# Designing a minibinder against lumazine synthase

The target is 6,7-dimethyl-8-ribityllumazine synthase from Pentapetalae.

Target sequence: MFSCDSCGLFSLTNFIWGQHKVVARFNEIVTKQLLEGALETFKKYSVREEDIDVVWVPGSFEIGVVADRLGRSRNYHAVLCIGAVIRGDTSHYEAVANTAASGVFSAGLNSGVPCIFGVLTCDNMEQALNRAGGKSGNKGAEAAVTAIEMASLFEHHLK

Starting binder sequence: PNMRIEPRASRRARRRARREARRLGLPEPPRGVVVVPADGSDEPLSPEQMAEMLARVDAFLADQ

In silico complex, binder last:
């Protein structure tokens, strides 16, 4: 505990902790809303709940390598990658967004299983919330439709 | 690292369903996986953290 006899130092310490908790909670809310939208979409299209696994990775840098491992396992007909990268929260916005996109693309090529990139890239938290079930729909749900379509294409149509 | 895997059905239940579909000559049901970052982390894992994460993924897949 960082307590201090000075009210000024104590106040700053509490502010830092409070702000950190609020930011982490909002990021989790966005990703959970995207996930919920995806799962509801699978249910709407008669994909059984027991046939969907959910893997939480530490961050967006790790999406691609995990998607590759899951796709290579041959256990899945599609790998859906969802998340959010918010420009105002990181000095590496383009690096994170591009690494995630490239990783998912490479996972699809290398594994031969559809790997769907459903990650929000937004300028701020308000945009993210609006696209995670708000006024602008749900990007997770949209990506789930794509995953269903691609899995069906690979399994039922040879192109 | 902050990672977890949430199978929606038990391993035994899924194996049983697959075996039964095969016995009946039915196509296996489609399976999917959703990969979700746990937070907004913008730093890559260290090599040690990466190895630990992948070992957990591999252990999960081996149990399938």

All structures and outcomes here are computed predictions that no experiment has verified.

## Round 1: V34Q

Replacing the binder's V34 with glutamine has a negative predicted effect. V34 lies in the binder's second strand, touching target L35, L80 and I82 while its backbone hydrogen-bonds with D53 and V55. Glutamine keeps those bonds and reaches target F42 and I52, but loses I82. A polar amide probably sits poorly among these hydrophobic residues.

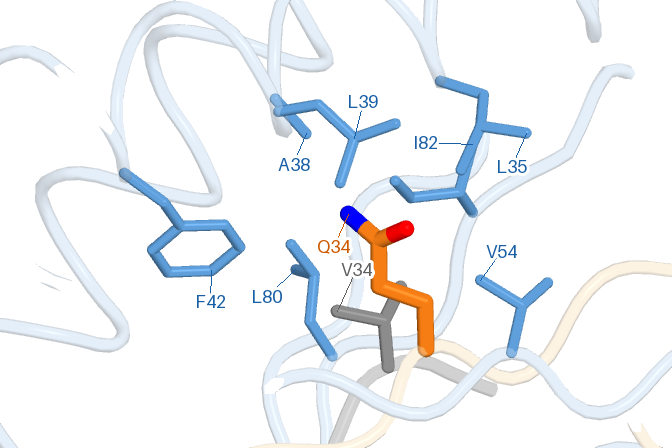
V34Q near target L35, F42, L80 and I82, with the old side chain gray, the new one orange and target residues blue. Only one of the repeated predictions is pictured each time, with dashes for its possible hydrogen bonds; some don't hold up in repeat predictions, and the text doesn't count them.

## Round 2: V33R

With V33R, predicted affinity falls sharply. In the parent sequence, this strand valine rests against target D53, L70, Y76 and V79, and its backbone pairs with A78 and L80. The model cannot place the arginine variant reliably, so its contacts are unknown. A long, charged side chain may be hard to fit into this mostly hydrophobic site.

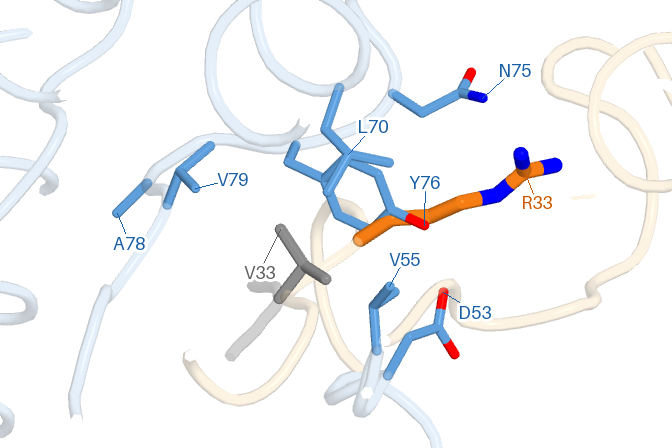
V33R laid onto the earlier pose, near target D53, L70, Y76 and V79.

## Round 3: R8A and V35L

Together, R8A and V35L leave predicted binding about the same. The binder's loop residue R8 touches target E49, I52 and V54 and forms a salt bridge with E49. Alanine gives up the bridge, touches E50 and I52, and makes a backbone hydrogen bond to D53.

In the binder's strand, V35 contacts target V57, I63 and C81. Leucine keeps C81 and trades the others for V55, V66, A67, L70 and V79. The replacements could each be neutral or could offset one another, and neither is kept.

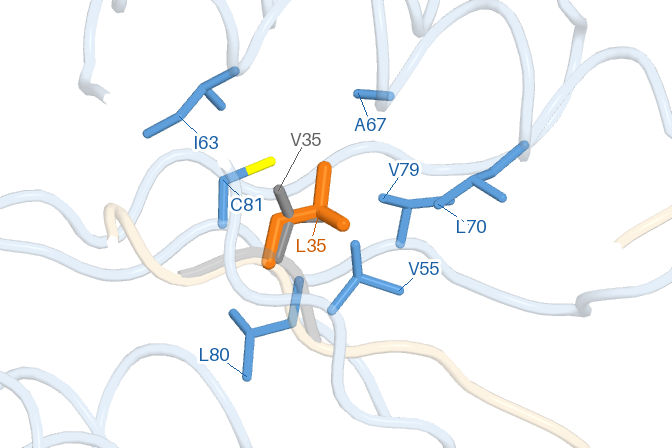
V35L among target V55, I63, A67, L70, V79 and C81.

## Round 4: R31M

R31M scores level with the parent sequence. Binder R31, at the start of the second strand, lies against target D51 and Y76, forms a salt bridge with D53 and hydrogen-bonds to H77 through its backbone. Methionine preserves everything but the salt bridge, suggesting that the charge is dispensable here. The parent keeps its arginine.

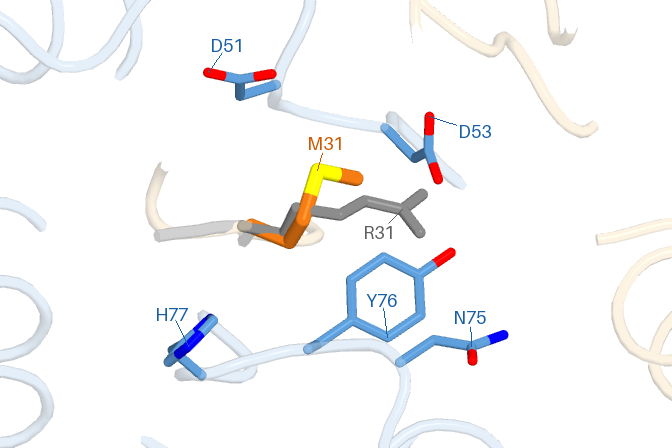
R31M beside target D51, D53, Y76 and H77.

## Round 5: R31K and F60L

The variant with R31K and F60L is predicted to bind worse. Lysine retains target Y76 and the bonds to H77, but loses D51 and the D53 salt bridge. In the binder's second helix, F60 only grazes target D53 and Y76, and leucine makes similarly faint contact with V55 and Y76. The salt bridge between binder R8 and target E49 also disappears.

Since methionine manages without the D53 bridge, that loss alone is an unlikely explanation. F60L may contribute, but its effect is not isolated.

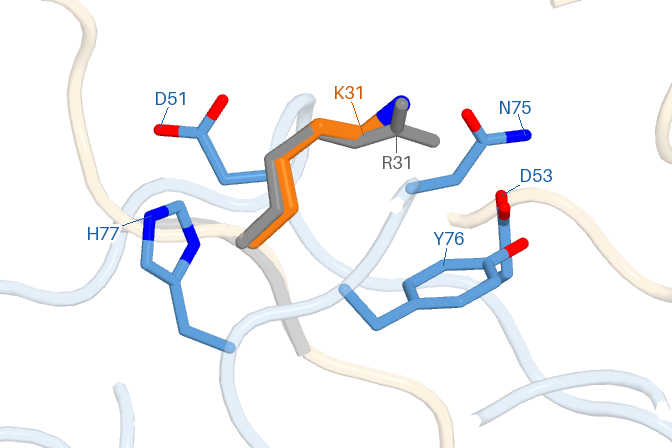
R31K near target D51, D53, Y76 and H77.

## Round 6: R31N and V33F

Predicted affinity holds steady with R31N and V33F, although the pose shifts. Binder N31 still touches target Y76, but its backbone now pairs with N75. F33 leaves the valine's site for target F42, V47, H77, A78, A147, I148 and A151, and its backbone bonds with D51 and D53.

The strand appears to slip by one residue: F33 takes the backbone partners of binder G32, while binder V34 moves onto target D53 and L70. A favorable hydrophobic setting for the ring may offset losses elsewhere, such as binder E6's contact with target W56. The pair is not carried forward.

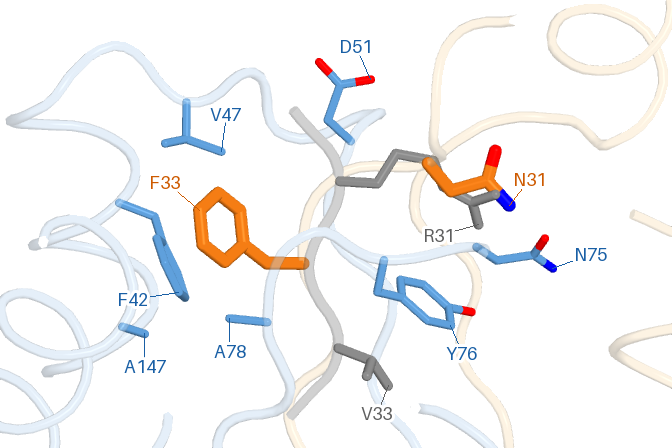
V33F and R31N with target F42, V47, D51, N75, Y76, A78 and A147.

## Round 7: V33E

V33E makes the design far less likely to bind, by the model. The binder adopts a different pose, in which glutamate touches target V54 and hydrogen-bonds to W56, abandoning the site around L70, Y76 and V79. Both charges have now fared badly at this position, which suggests that the site needs a nonpolar occupant.

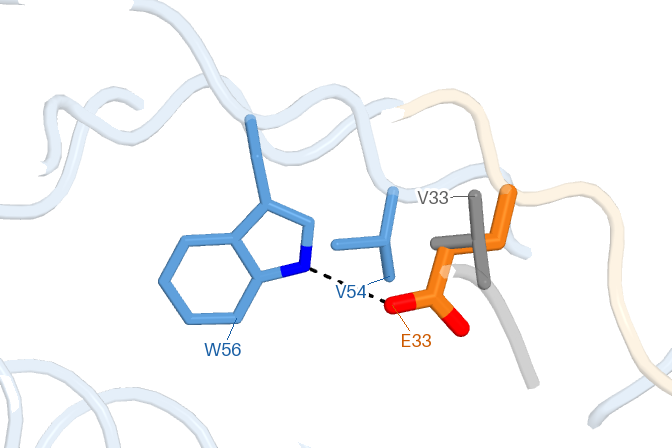
V33E near target V54 and W56, with the old binder laid onto the new pose.

## Round 8: D39N and F60V

Combining D39N with F60V scores far below the parent sequence. The binder's loop residue D39 only brushes target P58 and G59, as does asparagine, which also comes near N27. V60 has no stable target contact, and nearby binder L61 loses target R69.

These small changes do not explain so large a drop. F60 might support the binder's own fold, but the replacements cannot be judged separately.

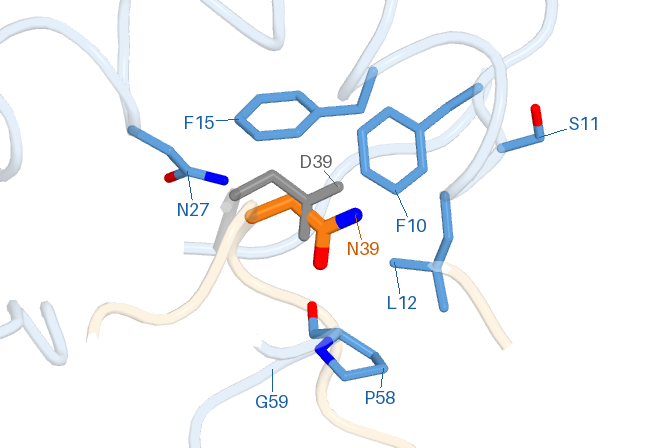
D39N near target N27, P58 and G59.

## Round 9: G32F

The predicted effect of G32F is positive. In the binder's second strand, glycine offers only backbone hydrogen bonds to target D51 and D53. Phenylalanine keeps them and sets its ring among target F42, V47, A78, A147, I148 and A151.

This is the pocket that F33 reaches in round 6, now filled with V33 still in place. Burying a ring in vacant hydrophobic space while preserving the strand pairing likely explains the gain. G32F joins the parent sequence.

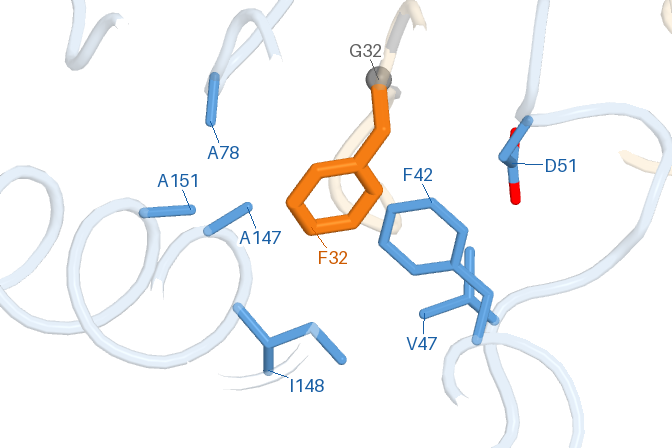
G32F among target F42, V47, A78, A147, I148 and A151.

## Round 10: V34Q

On the parent sequence containing F32, V34Q lowers predicted affinity. Glutamine keeps the backbone bonds and target L35 and I82, and adds F42, but loses L80. The lost contact differs from round 1 while the outcome is the same, pointing to polarity or shape as the problem more than any particular contact.

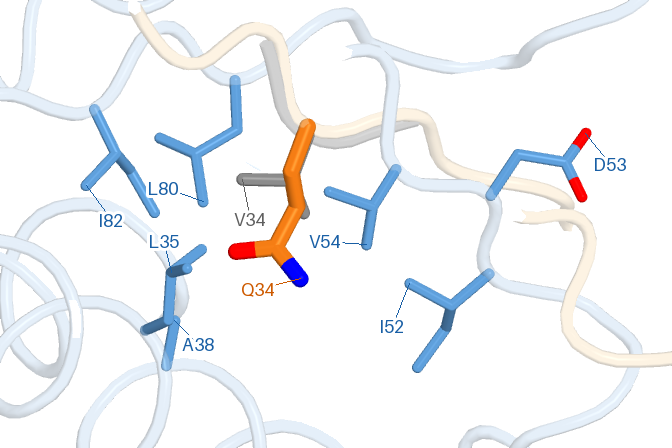
V34Q near target L35, V54, L80 and I82.

## Round 11: D39G

D39G produces no clear change in predicted binding. In place of aspartate's glancing contacts with target P58 and G59, glycine makes a backbone hydrogen bond with P58. This binder side chain seems expendable, which casts more suspicion on F60V in round 8 without clearing asparagine. D39 stays in the parent.

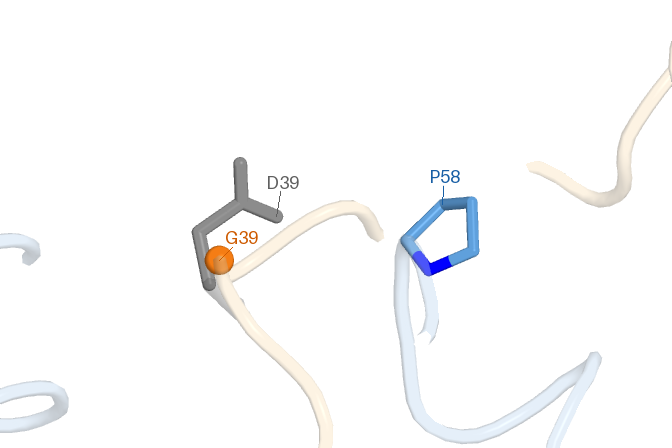
D39G beside target P58.

## Round 12: V36F

The V36F variant is predicted to bind worse. In the binder's second strand, V36 touches target W56 and I82 and pairs its backbone with V55 and V57. Phenylalanine keeps all this and adds target T31 and L35, but binder E6 loses its packing against W56. The rigid ring may disturb the arrangement around that tryptophan, so extra contacts need not mean a better fit.

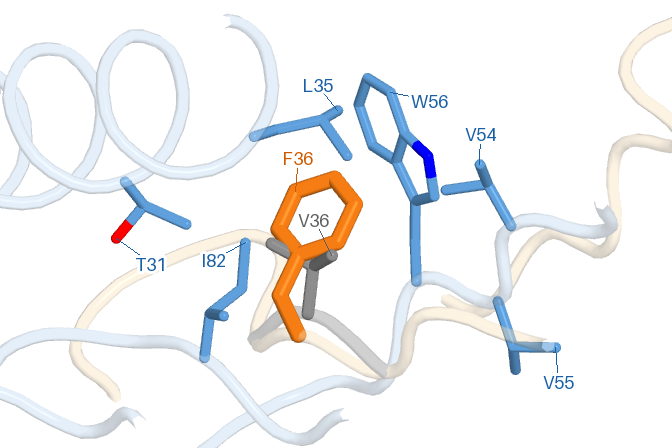
V36F near target T31, L35, W56 and I82.

## Round 13: V36R

V36R scores about the same as the parent sequence and is not kept. Arginine preserves the backbone bonds and target W56 and I82, and adds T31 and V54. Binder V35 loses target C81, and binder P37 loses I63. Position 36 can therefore take a large, charged residue, perhaps because a flexible chain adapts where a ring cannot.

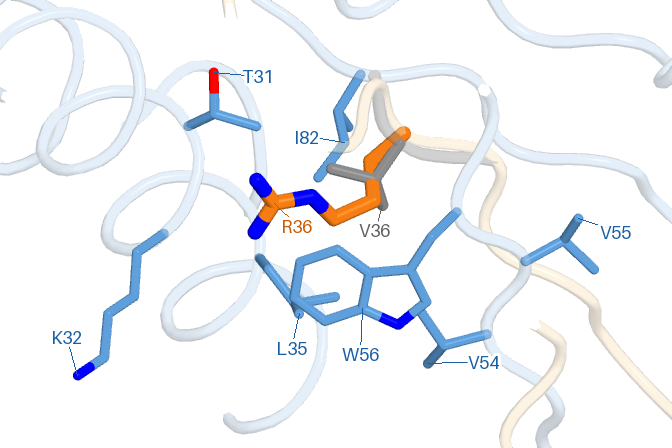
V36R near target T31, V54, W56 and I82.

## Round 14: R31V and V35W

Predicted affinity falls steeply with R31V and V35W. Binder V31 loses the salt bridge to target D53 but otherwise keeps arginine's contacts, as methionine does. W35 retains target V57, I63 and C81 and adds V66. Meanwhile, binder P37 loses target I63 and binder M50 loses V65.

Tryptophan may crowd a site where the smaller leucine appears tolerable. It is the likelier cause, though neither replacement is tested alone.

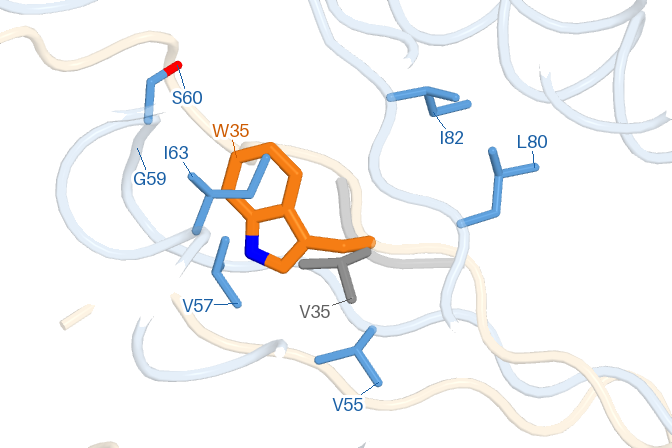
V35W near target V55, V57, I63 and I82.

## Round 15: R8T

By the model, R8T is less likely to bind. In the current parent sequence, R8 touches target L39, E49, I52 and V54, with a salt bridge to E49 and a backbone bond to I52. Threonine holds no lasting contact. Binder R11 and R18 gain salt bridges with target D53 and D51, apparently without compensating.

Alanine, in round 3's neutral pair, also lacks the E49 bridge but stays against the target. The loop's loss of contact may thus matter more than the charge.

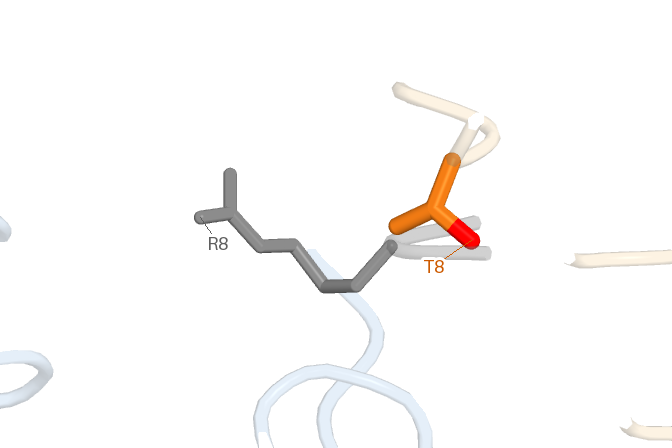
R8T, with the old binder laid onto the new pose and no target residue close enough to draw.

## Round 16: M3F and V57I

With M3F and V57I, predicted affinity rises. Near the binder's N-terminus, M3 skims target V55 and W56, and phenylalanine adds only a light touch on P58. In the second helix, binder V57 contacts target R69, whereas isoleucine contacts V66. Binder V35 also gains target V66, and binder L61 gains N75.

The slightly larger isoleucine may improve hydrophobic packing between the helices, but the credit cannot be divided. Both replacements are carried forward.

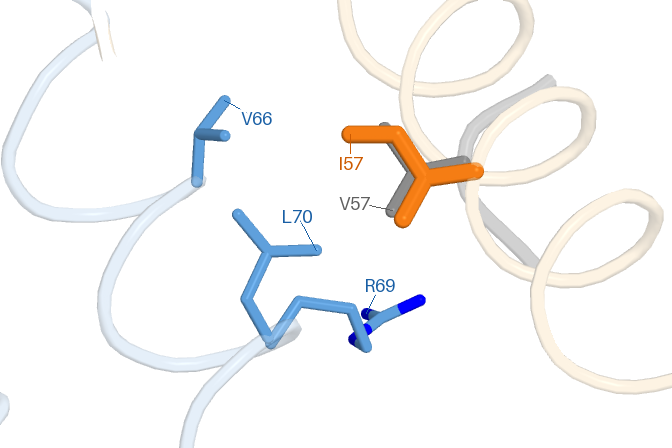
V57I near target V66, R69 and L70.

## The resulting design

The best design carries M3F, G32F and V57I. It scores far above the starting binder, and the model is confident in its interface.

Final binder sequence: PNFRIEPRASRRARRRARREARRLGLPEPPRFVVVVPADGSDEPLSPEQMAEMLARIDAFLADQ

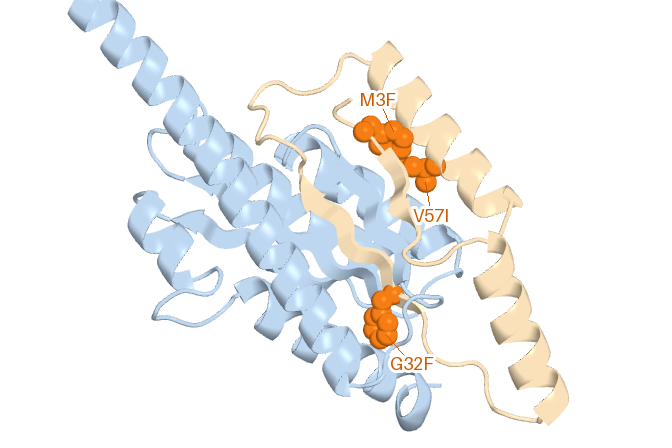
The final complex, with the target pale blue, the binder pale orange and the changed side chains as orange spheres.

## What this target wants from a binder

The predictions favor a binder strand, residues 31 to 37, paired between target segments D51 to V57 and H77 to I82. The clearest single gain is phenylalanine at binder position 32, filling the pocket around target F42, V47 and I148. Small hydrophobic side chains suit positions 33 to 35. The model disfavors either charge at 33, glutamine at 34 and probably tryptophan at 35. Position 36 accepts valine or arginine better than phenylalanine, while the charges at 31 and 39 appear optional.

Around this strand, the predictions favor keeping binder R4 and E6 against target W56, and the R8 loop against target E49 to V54. The binder's second helix covers target V65, V66, R69 and L70 with mostly hydrophobic residues, and I57 is favored there in combination with F3. F60 is prudent to keep, since both variants that shrink it are predicted to bind worse, though each carries another replacement.